Side-chain changes in a minibinder against an Ig-like domain-containing protein

The target is an Ig-like domain-containing protein, with this sequence: MVWVEEHTGDGGVASGGAWDKLPTILTVACEGGGDVQVTMQSQGTEVAAFSVGCPAGTAGTGSVAMEAGIVRPGSFTITVDASSQNVRWSLTVTQPE

The starting minibinder is: NNKVKKARNMSLKELKKLYESLGFKVVKQKDGYVLIFDKRKLEENEEIKPYIEDILYKADKIIKSYESEEGARYFLVELFEFIAQ

This is the structural model for those sequences.
Amino acid sequence: MVWVEEHTGDGGVASGGAWDKLPTILTVACEGGGDVQVTMQSQGTEVAAFSVGCPAGTAGTGSVAMEAGIVRPGSFTITVDASSQNVRWSLTVTQPE
Amino acid sequence: NNKVKKARNMSLKELKKLYESLGFKVVKQKDGYVLIFDKRKLEENEEIKPYIEDILYKADKIIKSYESEEGARYFLVELFEFIAQ
Repeated sequence: MVWVEEHTGDGGVASGGAWDKLPTILTVACEGGGDVQVTMQSQGTEVAAFSVGCPAGTAGTGSVAMEAGIVRPGSFTITVDASSQNVRWSLTVTQPE
Repeated sequence: NNKVKKARNMSLKELKKLYESLGFKVVKQKDGYVLIFDKRKLEENEEIKPYIEDILYKADKIIKSYESEEGARYFLVELFEFIAQ
């Protein structure tokens, strides 16, 4: 499980420990006016891409579920490109049994 | 390279500080260590800026879920050797 509690502006995470026998759920929440574009790379291959709207007064949330086998075993990288440097976002990656 | 030789002798705590100066946070989570990055900070270093995508790709190829301090240290040294080459 990977967790980014809060980041402002463009950023992301690199992690290891993915299993190819489990599904993968990537969830992003954000706020502050604007949007974020989220991409996930597994072993250099893009396996997810989506955007989340980030209202100014409340949090927006987006999530993608990837079936077992889509995320390769080992490492992955997630990039979050924010529409403004004032956008705040959080991120989780889980592989539920 | 003097920076690479110095990095090989750093503790994990010292490597975390080195990486934070570049724009990365090294964080231990439940399943091991992760590398959180701030793209704006990375882009402020003109020597790194044109290679950010290559650095992230290299991290993606070598990062593992290291639960041990020594394993995380080895990964950070290996990645820094790539950054500094």

Every structure here is a prediction, and every statement about binding is drawn from those models rather than from measurement.

The first round changes the binder's glutamate 47 to methionine and aspartate 60 to alanine, and the result is superior by the score. Loop position 47 makes no lasting target contact either way. Asp60, in the fourth helix, hydrogen-bonds to target Ser75, Thr77 and the backbone of Gln43, Gly44 and Phe76; alanine keeps only the main-chain bond to Ser75. Burying a carboxylate may cost more than those bonds repay, though Met47 could also contribute. Both changes enter the working design.

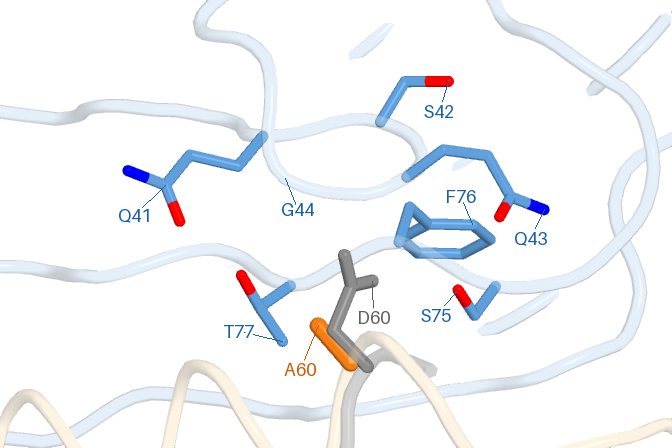
Aspartate 60 to alanine near target Gln43, Ser75 and Thr77, with the old side chain gray, the new one orange and target residues blue. Each close-up shows one of several predicted models, with close polar atoms joined by dashes; the text follows the consensus of the predictions, so the two can differ.

Next come glutamine 29 to methionine and lysine 39 to arginine, which are predicted to impair binding. Met29 lies against target Val2 and Trp3 but cannot make glutamine's hydrogen bond to the Trp3 backbone. Arg39, in the third helix, holds on to target Asp10 while losing the salt bridge to Asp81. Either polar loss might matter, and neither change is kept.

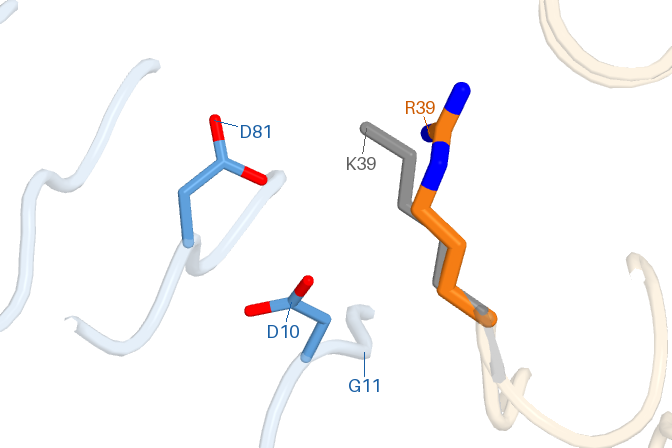
Lysine 39 to arginine, with target Asp10, Gly11 and Asp81.

Changing phenylalanine 37 to leucine and serine 65 to arginine is predicted to improve binding. Ser65 only grazes the target, whereas Arg65 bonds to the backbone of target Gly16 and Ala18 and stretches over Gly17 and Trp19. Binder Asp31 also gains a hydrogen bond to that tryptophan. Leu37, on the second strand, keeps target Gly12 but gives up Gly11 and Val13, so arginine seems the likelier source of the gain. Both go forward.

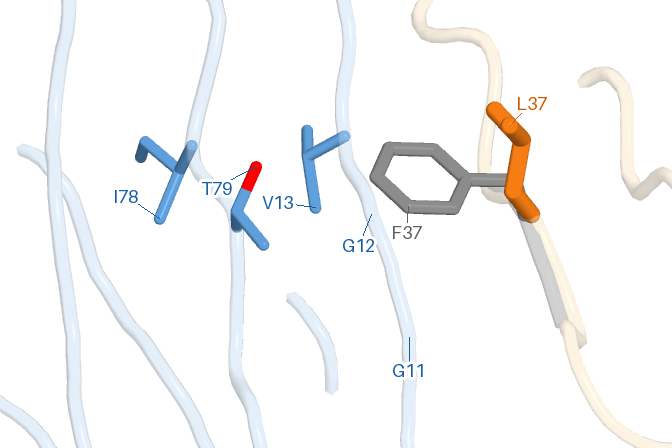
Phenylalanine 37 to leucine beside target Gly11, Gly12 and Val13.

Round four takes leucine 37 to phenylalanine and arginine 40 to lysine, a pair that is superior by the score. The ring again covers target Gly11 through Val13, and binder Val34 and Ile36 close against that valine. Glycines leave backbone exposed, which plausibly suits a flat aromatic face. Lys40 largely drops arginine's contacts with target Thr8 and Gln85, and binder Lys39 loses its bridge to target Asp81, so these appear dispensable. This becomes the working design.

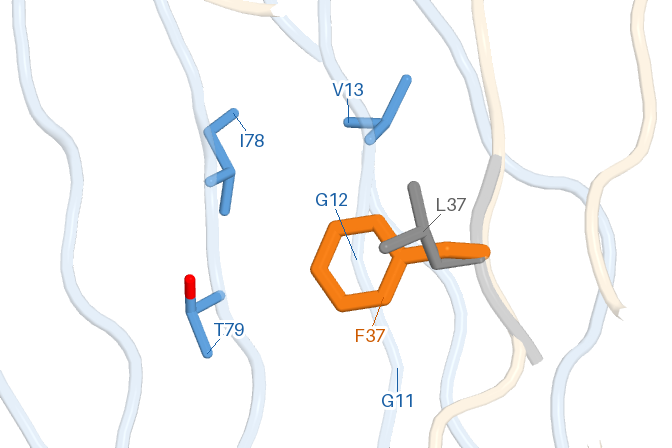
Leucine 37 to phenylalanine beside target Gly11, Gly12 and Val13.

With lysine 39 to histidine and arginine 65 to isoleucine, the design is far inferior by the score. His39 still touches target Asp10 but loses the main-chain hydrogen bond. Ile65, short and nonpolar, makes none of arginine's bonds to the target loop and no longer reaches Trp19. The binder shifts, perhaps because two separate anchors loosen at once, and the working design stands.

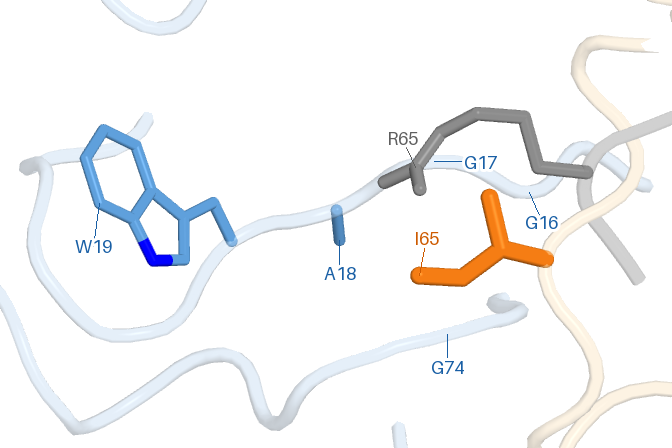
Arginine 65 to isoleucine, with target Gly16 through Trp19 and Gly74.

Lysine 30 to leucine, paired with phenylalanine 37 to valine, is predicted to impair binding and is dropped. Leu30 meets target Met1, which lysine scarcely reaches. Val37 preserves the backbone bond to target Gly12 but cannot span Gly11 and Val13, and binder Ile36 also leaves that valine. Thinner coverage of the target strand is the likely cost.

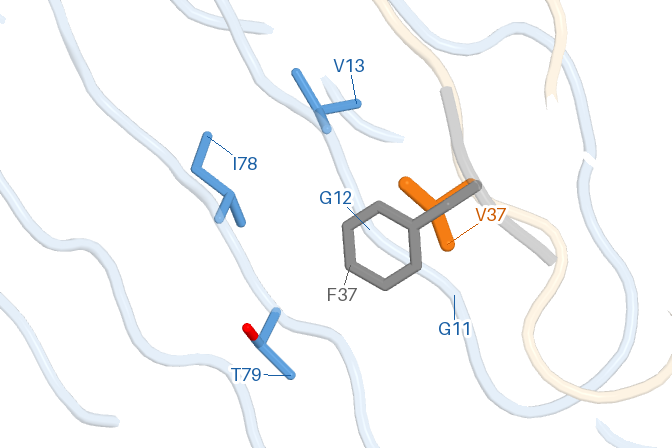
Phenylalanine 37 to valine near target Gly11, Gly12 and Val13.

Round seven changes aspartate 38 to leucine and lysine 39 to leucine, and is predicted to impair binding greatly. The leucines retain the contacts with target His7 and Asp10, yet the binder moves, separating its Ala60 from target Ser75 and its Ile63 from target Ala14. Hydrophobic side chains may suit this polar loop poorly, but the local contacts do not explain so large a drop. The pair is discarded.

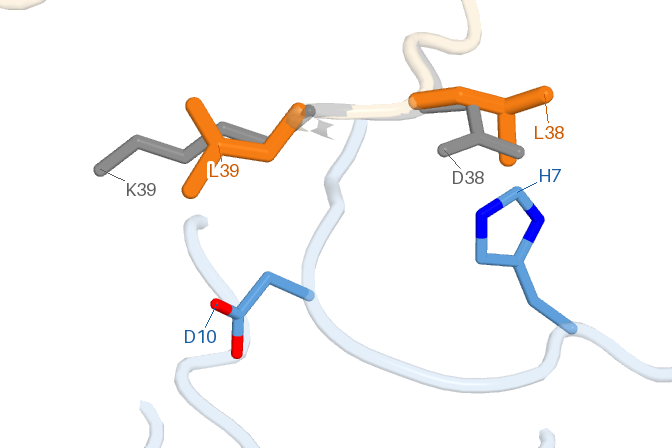
Aspartate 38 to leucine and lysine 39 to leucine, with target His7 and Asp10.

The combination of isoleucine 63 to asparagine and arginine 65 to threonine is inferior by the score and is set aside. Ile63 rests across target Ala14, Ser15 and Gly16; asparagine engages only Gly16, though it adds a hydrogen bond there. Thr65 has no stable contact at all. The new bond apparently cannot replace the nonpolar cover and long reach of the old pair.

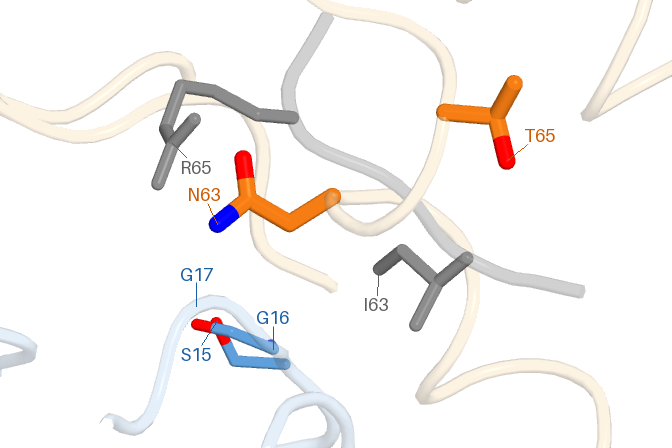
Isoleucine 63 to asparagine and arginine 65 to threonine near target Ser15 through Gly17, with the old binder overlaid on the new pose.

Taking lysine 40 to arginine and arginine 65 to asparagine leaves the design much inferior by the score. Arg40 regains target Gln85, while Asn65 touches target Gly17 without reaching Trp19 or bonding to the loop backbone. Arg40 is present in earlier working designs, so suspicion falls mainly on position 65, where polarity alone seems insufficient. Neither change stays.

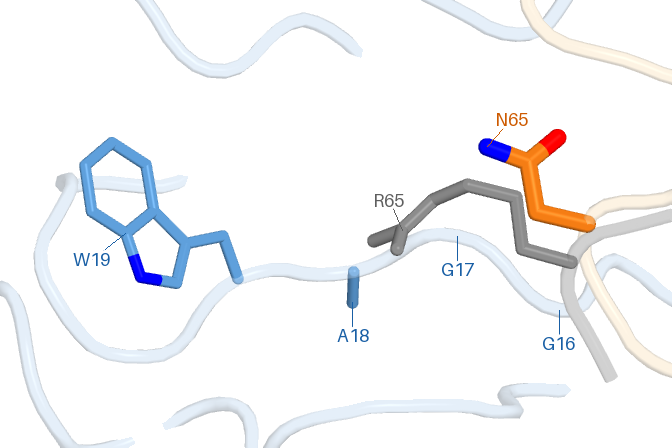
Arginine 65 to asparagine beside target Gly16 through Trp19.

Round ten introduces leucine 35 to glutamine and isoleucine 63 to leucine, which are predicted to impair binding severely. Gln35 keeps the backbone pairing with target Ala14. Leu63, however, leaves the target's Ala14 to Gly16 stretch for Gln43, and binder Arg65 loses its main-chain bond to target Gly16. Isoleucine's branching may help seat this binder loop, although the glutamine's share is unknown. The working design is unchanged.

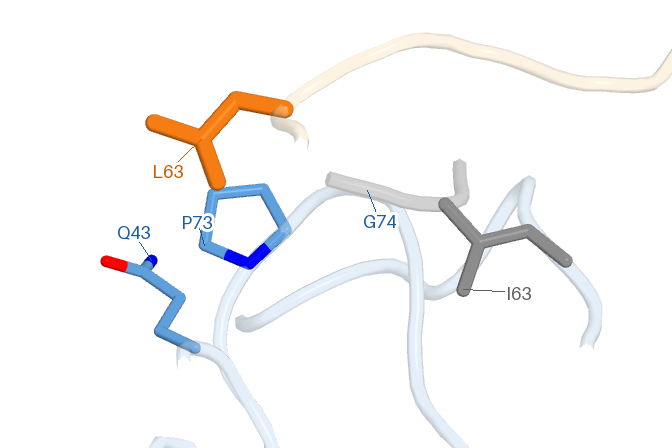
Isoleucine 63 to leucine near target Gln43, Pro73 and Gly74, with the old binder superposed on the new pose.

Lysine 30 to tryptophan with isoleucine 63 to histidine is far inferior by the score. Trp30 finds target Trp3, but His63 abandons isoleucine's patch and only brushes target Gln43 and Gly74. The binder repositions, losing hydrogen bonds from its Asp31 to target Met1 and its Ala60 to target Ser75. The added aromatic contact seems poor compensation, and both changes are left behind.

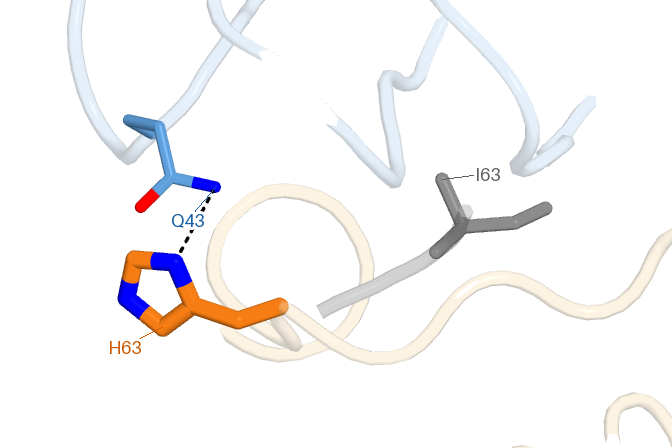
Isoleucine 63 to histidine near target Gln43, with the old binder overlaid on the new pose.

Changing leucine 35 to isoleucine and isoleucine 36 to phenylalanine is predicted to impair binding sharply. The backbone bond to target Ala14 survives, and Phe36 adds target Trp3 to its contacts with Val4 and Val13. Meanwhile binder Val34 loses target Ser15, and binder Ile63 loses target Ala14. The larger ring may disturb the fit of its neighbours along the strand. The pair is not adopted.

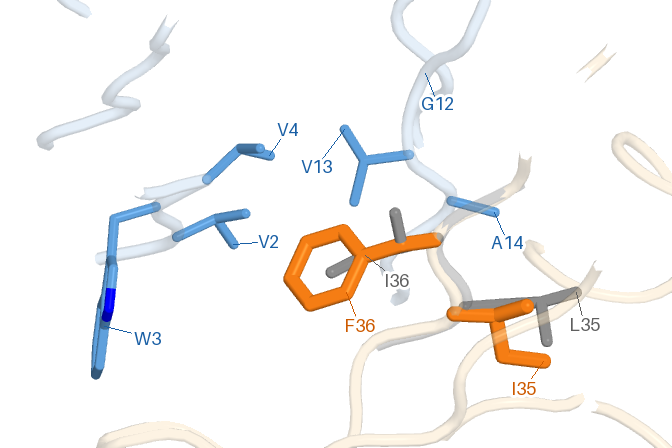
Leucine 35 to isoleucine and isoleucine 36 to phenylalanine, with target Trp3, Val4, Val13 and Ala14.

In round thirteen, phenylalanine 37 to leucine and arginine 65 to glutamate prove far inferior by the score and are dropped. Target Val13 loses binder residues 34, 36 and 37 together. Glu65 touches target Gly17 but makes no hydrogen bonds to the loop, consistent with a carboxylate being unable to donate to backbone carbonyls. Leu37 is tolerated alongside Arg65 in round three, which suggests that glutamate bears much of the cost.

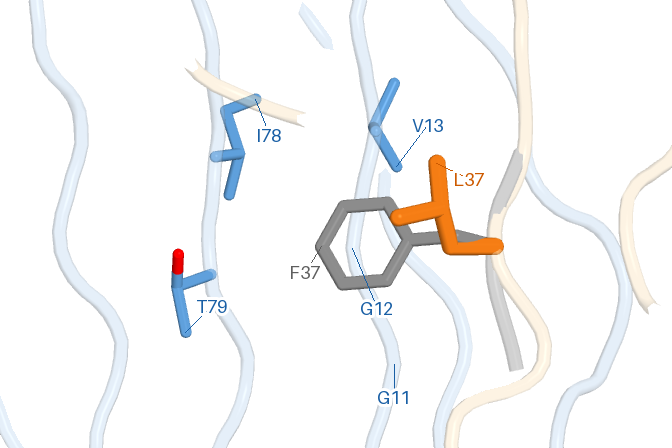
Phenylalanine 37 to leucine, with target Gly11 through Val13, Ile78 and Thr79.

Glutamine 29 to histidine and valine 34 to glutamate are together predicted to impair binding heavily. His29 reproduces glutamine's contacts with target Trp3. Glu34 gains a bond to that residue's backbone, but places a charge against target Val2 and Val13 and lets go of Ser15. Binder Ile63 and Arg65 also loosen their hold. A carboxylate on a nonpolar patch is the probable trouble, and neither change is retained.

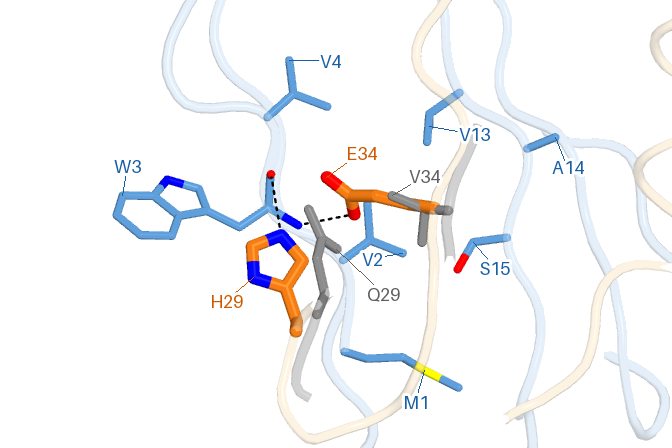
Glutamine 29 to histidine and valine 34 to glutamate near target Val2, Trp3, Val13 and Ser15.

Alanine 60 to leucine plus isoleucine 63 to glutamate gives a design much inferior by the score. Leu60 reaches target Gln43, Phe76 and Thr77, while Glu63 all but leaves the surface. In the altered pose, binder Arg65 loses its bonds to target Gly16 and Ala18. Added bulk at 60 or the missing isoleucine could be responsible, and the working design keeps its own residues.

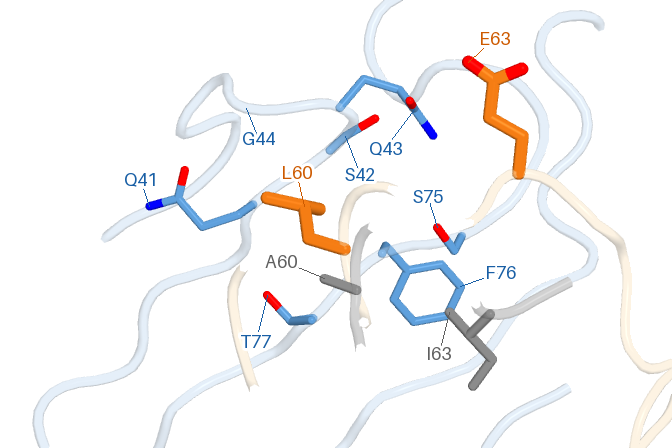
Alanine 60 to leucine and isoleucine 63 to glutamate, with target Gln43, Ser75, Phe76 and Thr77.

Round sixteen changes lysine 64 to threonine and arginine 65 to lysine, and is predicted to impair binding greatly. Position 64 has little contact to lose. Lys65 preserves the charge and the bond to target Gly17, but misses Gly16, Ala18 and Trp19. This suggests that the loop favors the flat guanidinium and its several donors over positive charge as such. The pair is rejected.

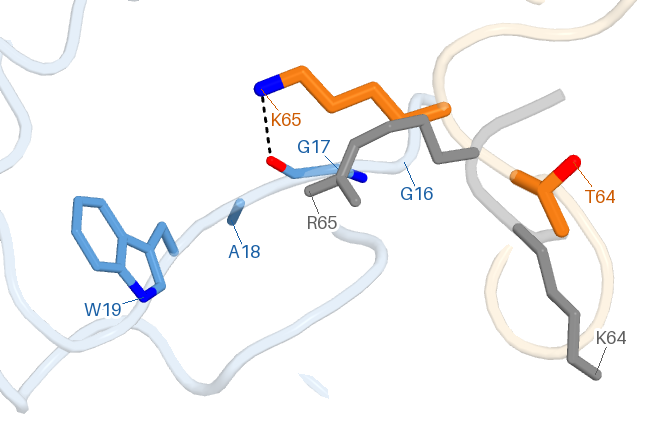
Lysine 64 to threonine and arginine 65 to lysine beside target Gly16 through Trp19.

A design carrying isoleucine 63 to histidine and arginine 65 to tryptophan is far inferior by the score. His63 only skims target Ser75, and Trp65 leans on target Ser15 and Gly16 with none of arginine's hydrogen bonds. The binder settles differently, and aromatic bulk appears to be no substitute for the previous fit. Both changes are discarded.

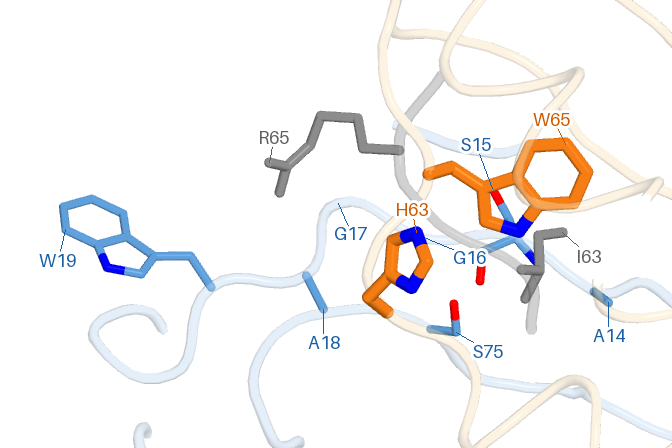
Isoleucine 63 to histidine and arginine 65 to tryptophan, with target Ala14 through Trp19 and Ser75.

Phenylalanine 37 to valine with aspartate 38 to tyrosine is predicted to impair binding severely and is not kept. Tyr38 touches target His7 as aspartate does, and Val37 adds a main-chain bond to that histidine. But target Val13 again loses binder residues 34, 36 and 37, supporting the idea that phenylalanine helps hold this nonpolar cluster together.

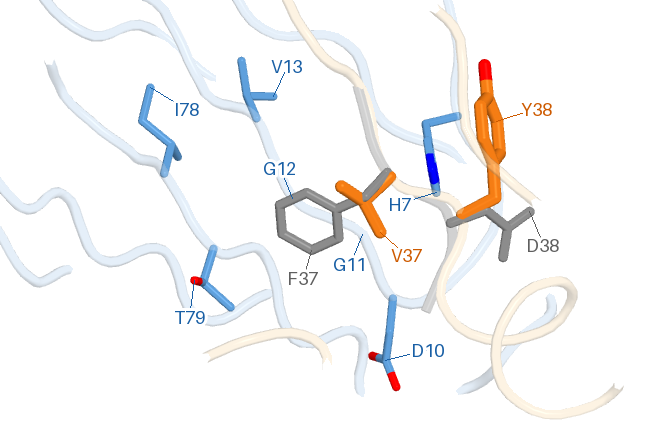
Phenylalanine 37 to valine and aspartate 38 to tyrosine near target His7 and Asp10 through Val13.

The best design overall is the working design from round four, which is far superior to the start by the score. It carries arginine 40 to lysine, glutamate 47 to methionine, aspartate 60 to alanine and serine 65 to arginine.

Its sequence is: NNKVKKARNMSLKELKKLYESLGFKVVKQKDGYVLIFDKKKLEENEMIKPYIEDILYKAAKIIKRYESEEGARYFLVELFEFIAQ

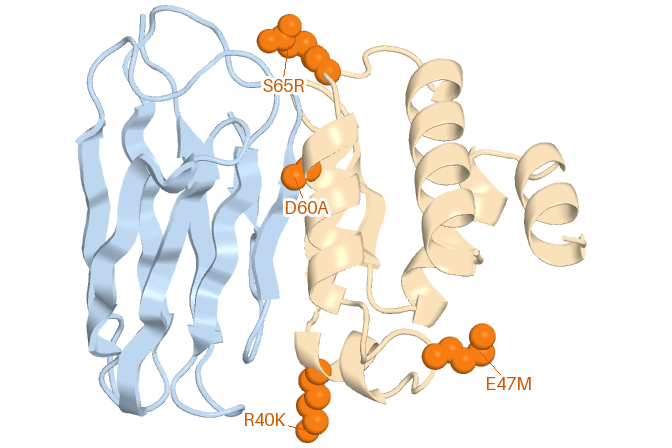
The whole final complex, with the target pale blue, the binder pale orange and side chains that differ from the start as orange spheres.

Because the changes come in pairs, preferences at single positions remain inferences. The predictions favor a binder strand laid along the target's, with main-chain bonds from binder residues 35, 37 and 39 to target Ala14, Gly12 and Asp10. They favor compact nonpolar side chains at binder 34 and 36, against target Val2, Val4 and Val13, and phenylalanine at 37 over the glycines. In the binder's loop, they favor isoleucine at 63 on target Ala14 through Gly16, and arginine at 65 bonding to the target backbone while lying against Trp19. Around this core, the preferred design has a small alanine at 60 and keeps polar Gln29, Asp31, Asp38 and Lys39.

The models disfavor charge at binder 34, extra bulk at 36, a smaller residue at 37, paired leucines at 38 and 39, and every replacement tried for Ile63 or Arg65, even leucine and lysine. New contacts at the margins are not predicted to make up for a looser hold on the target's strand and the glycine-rich loop that follows it.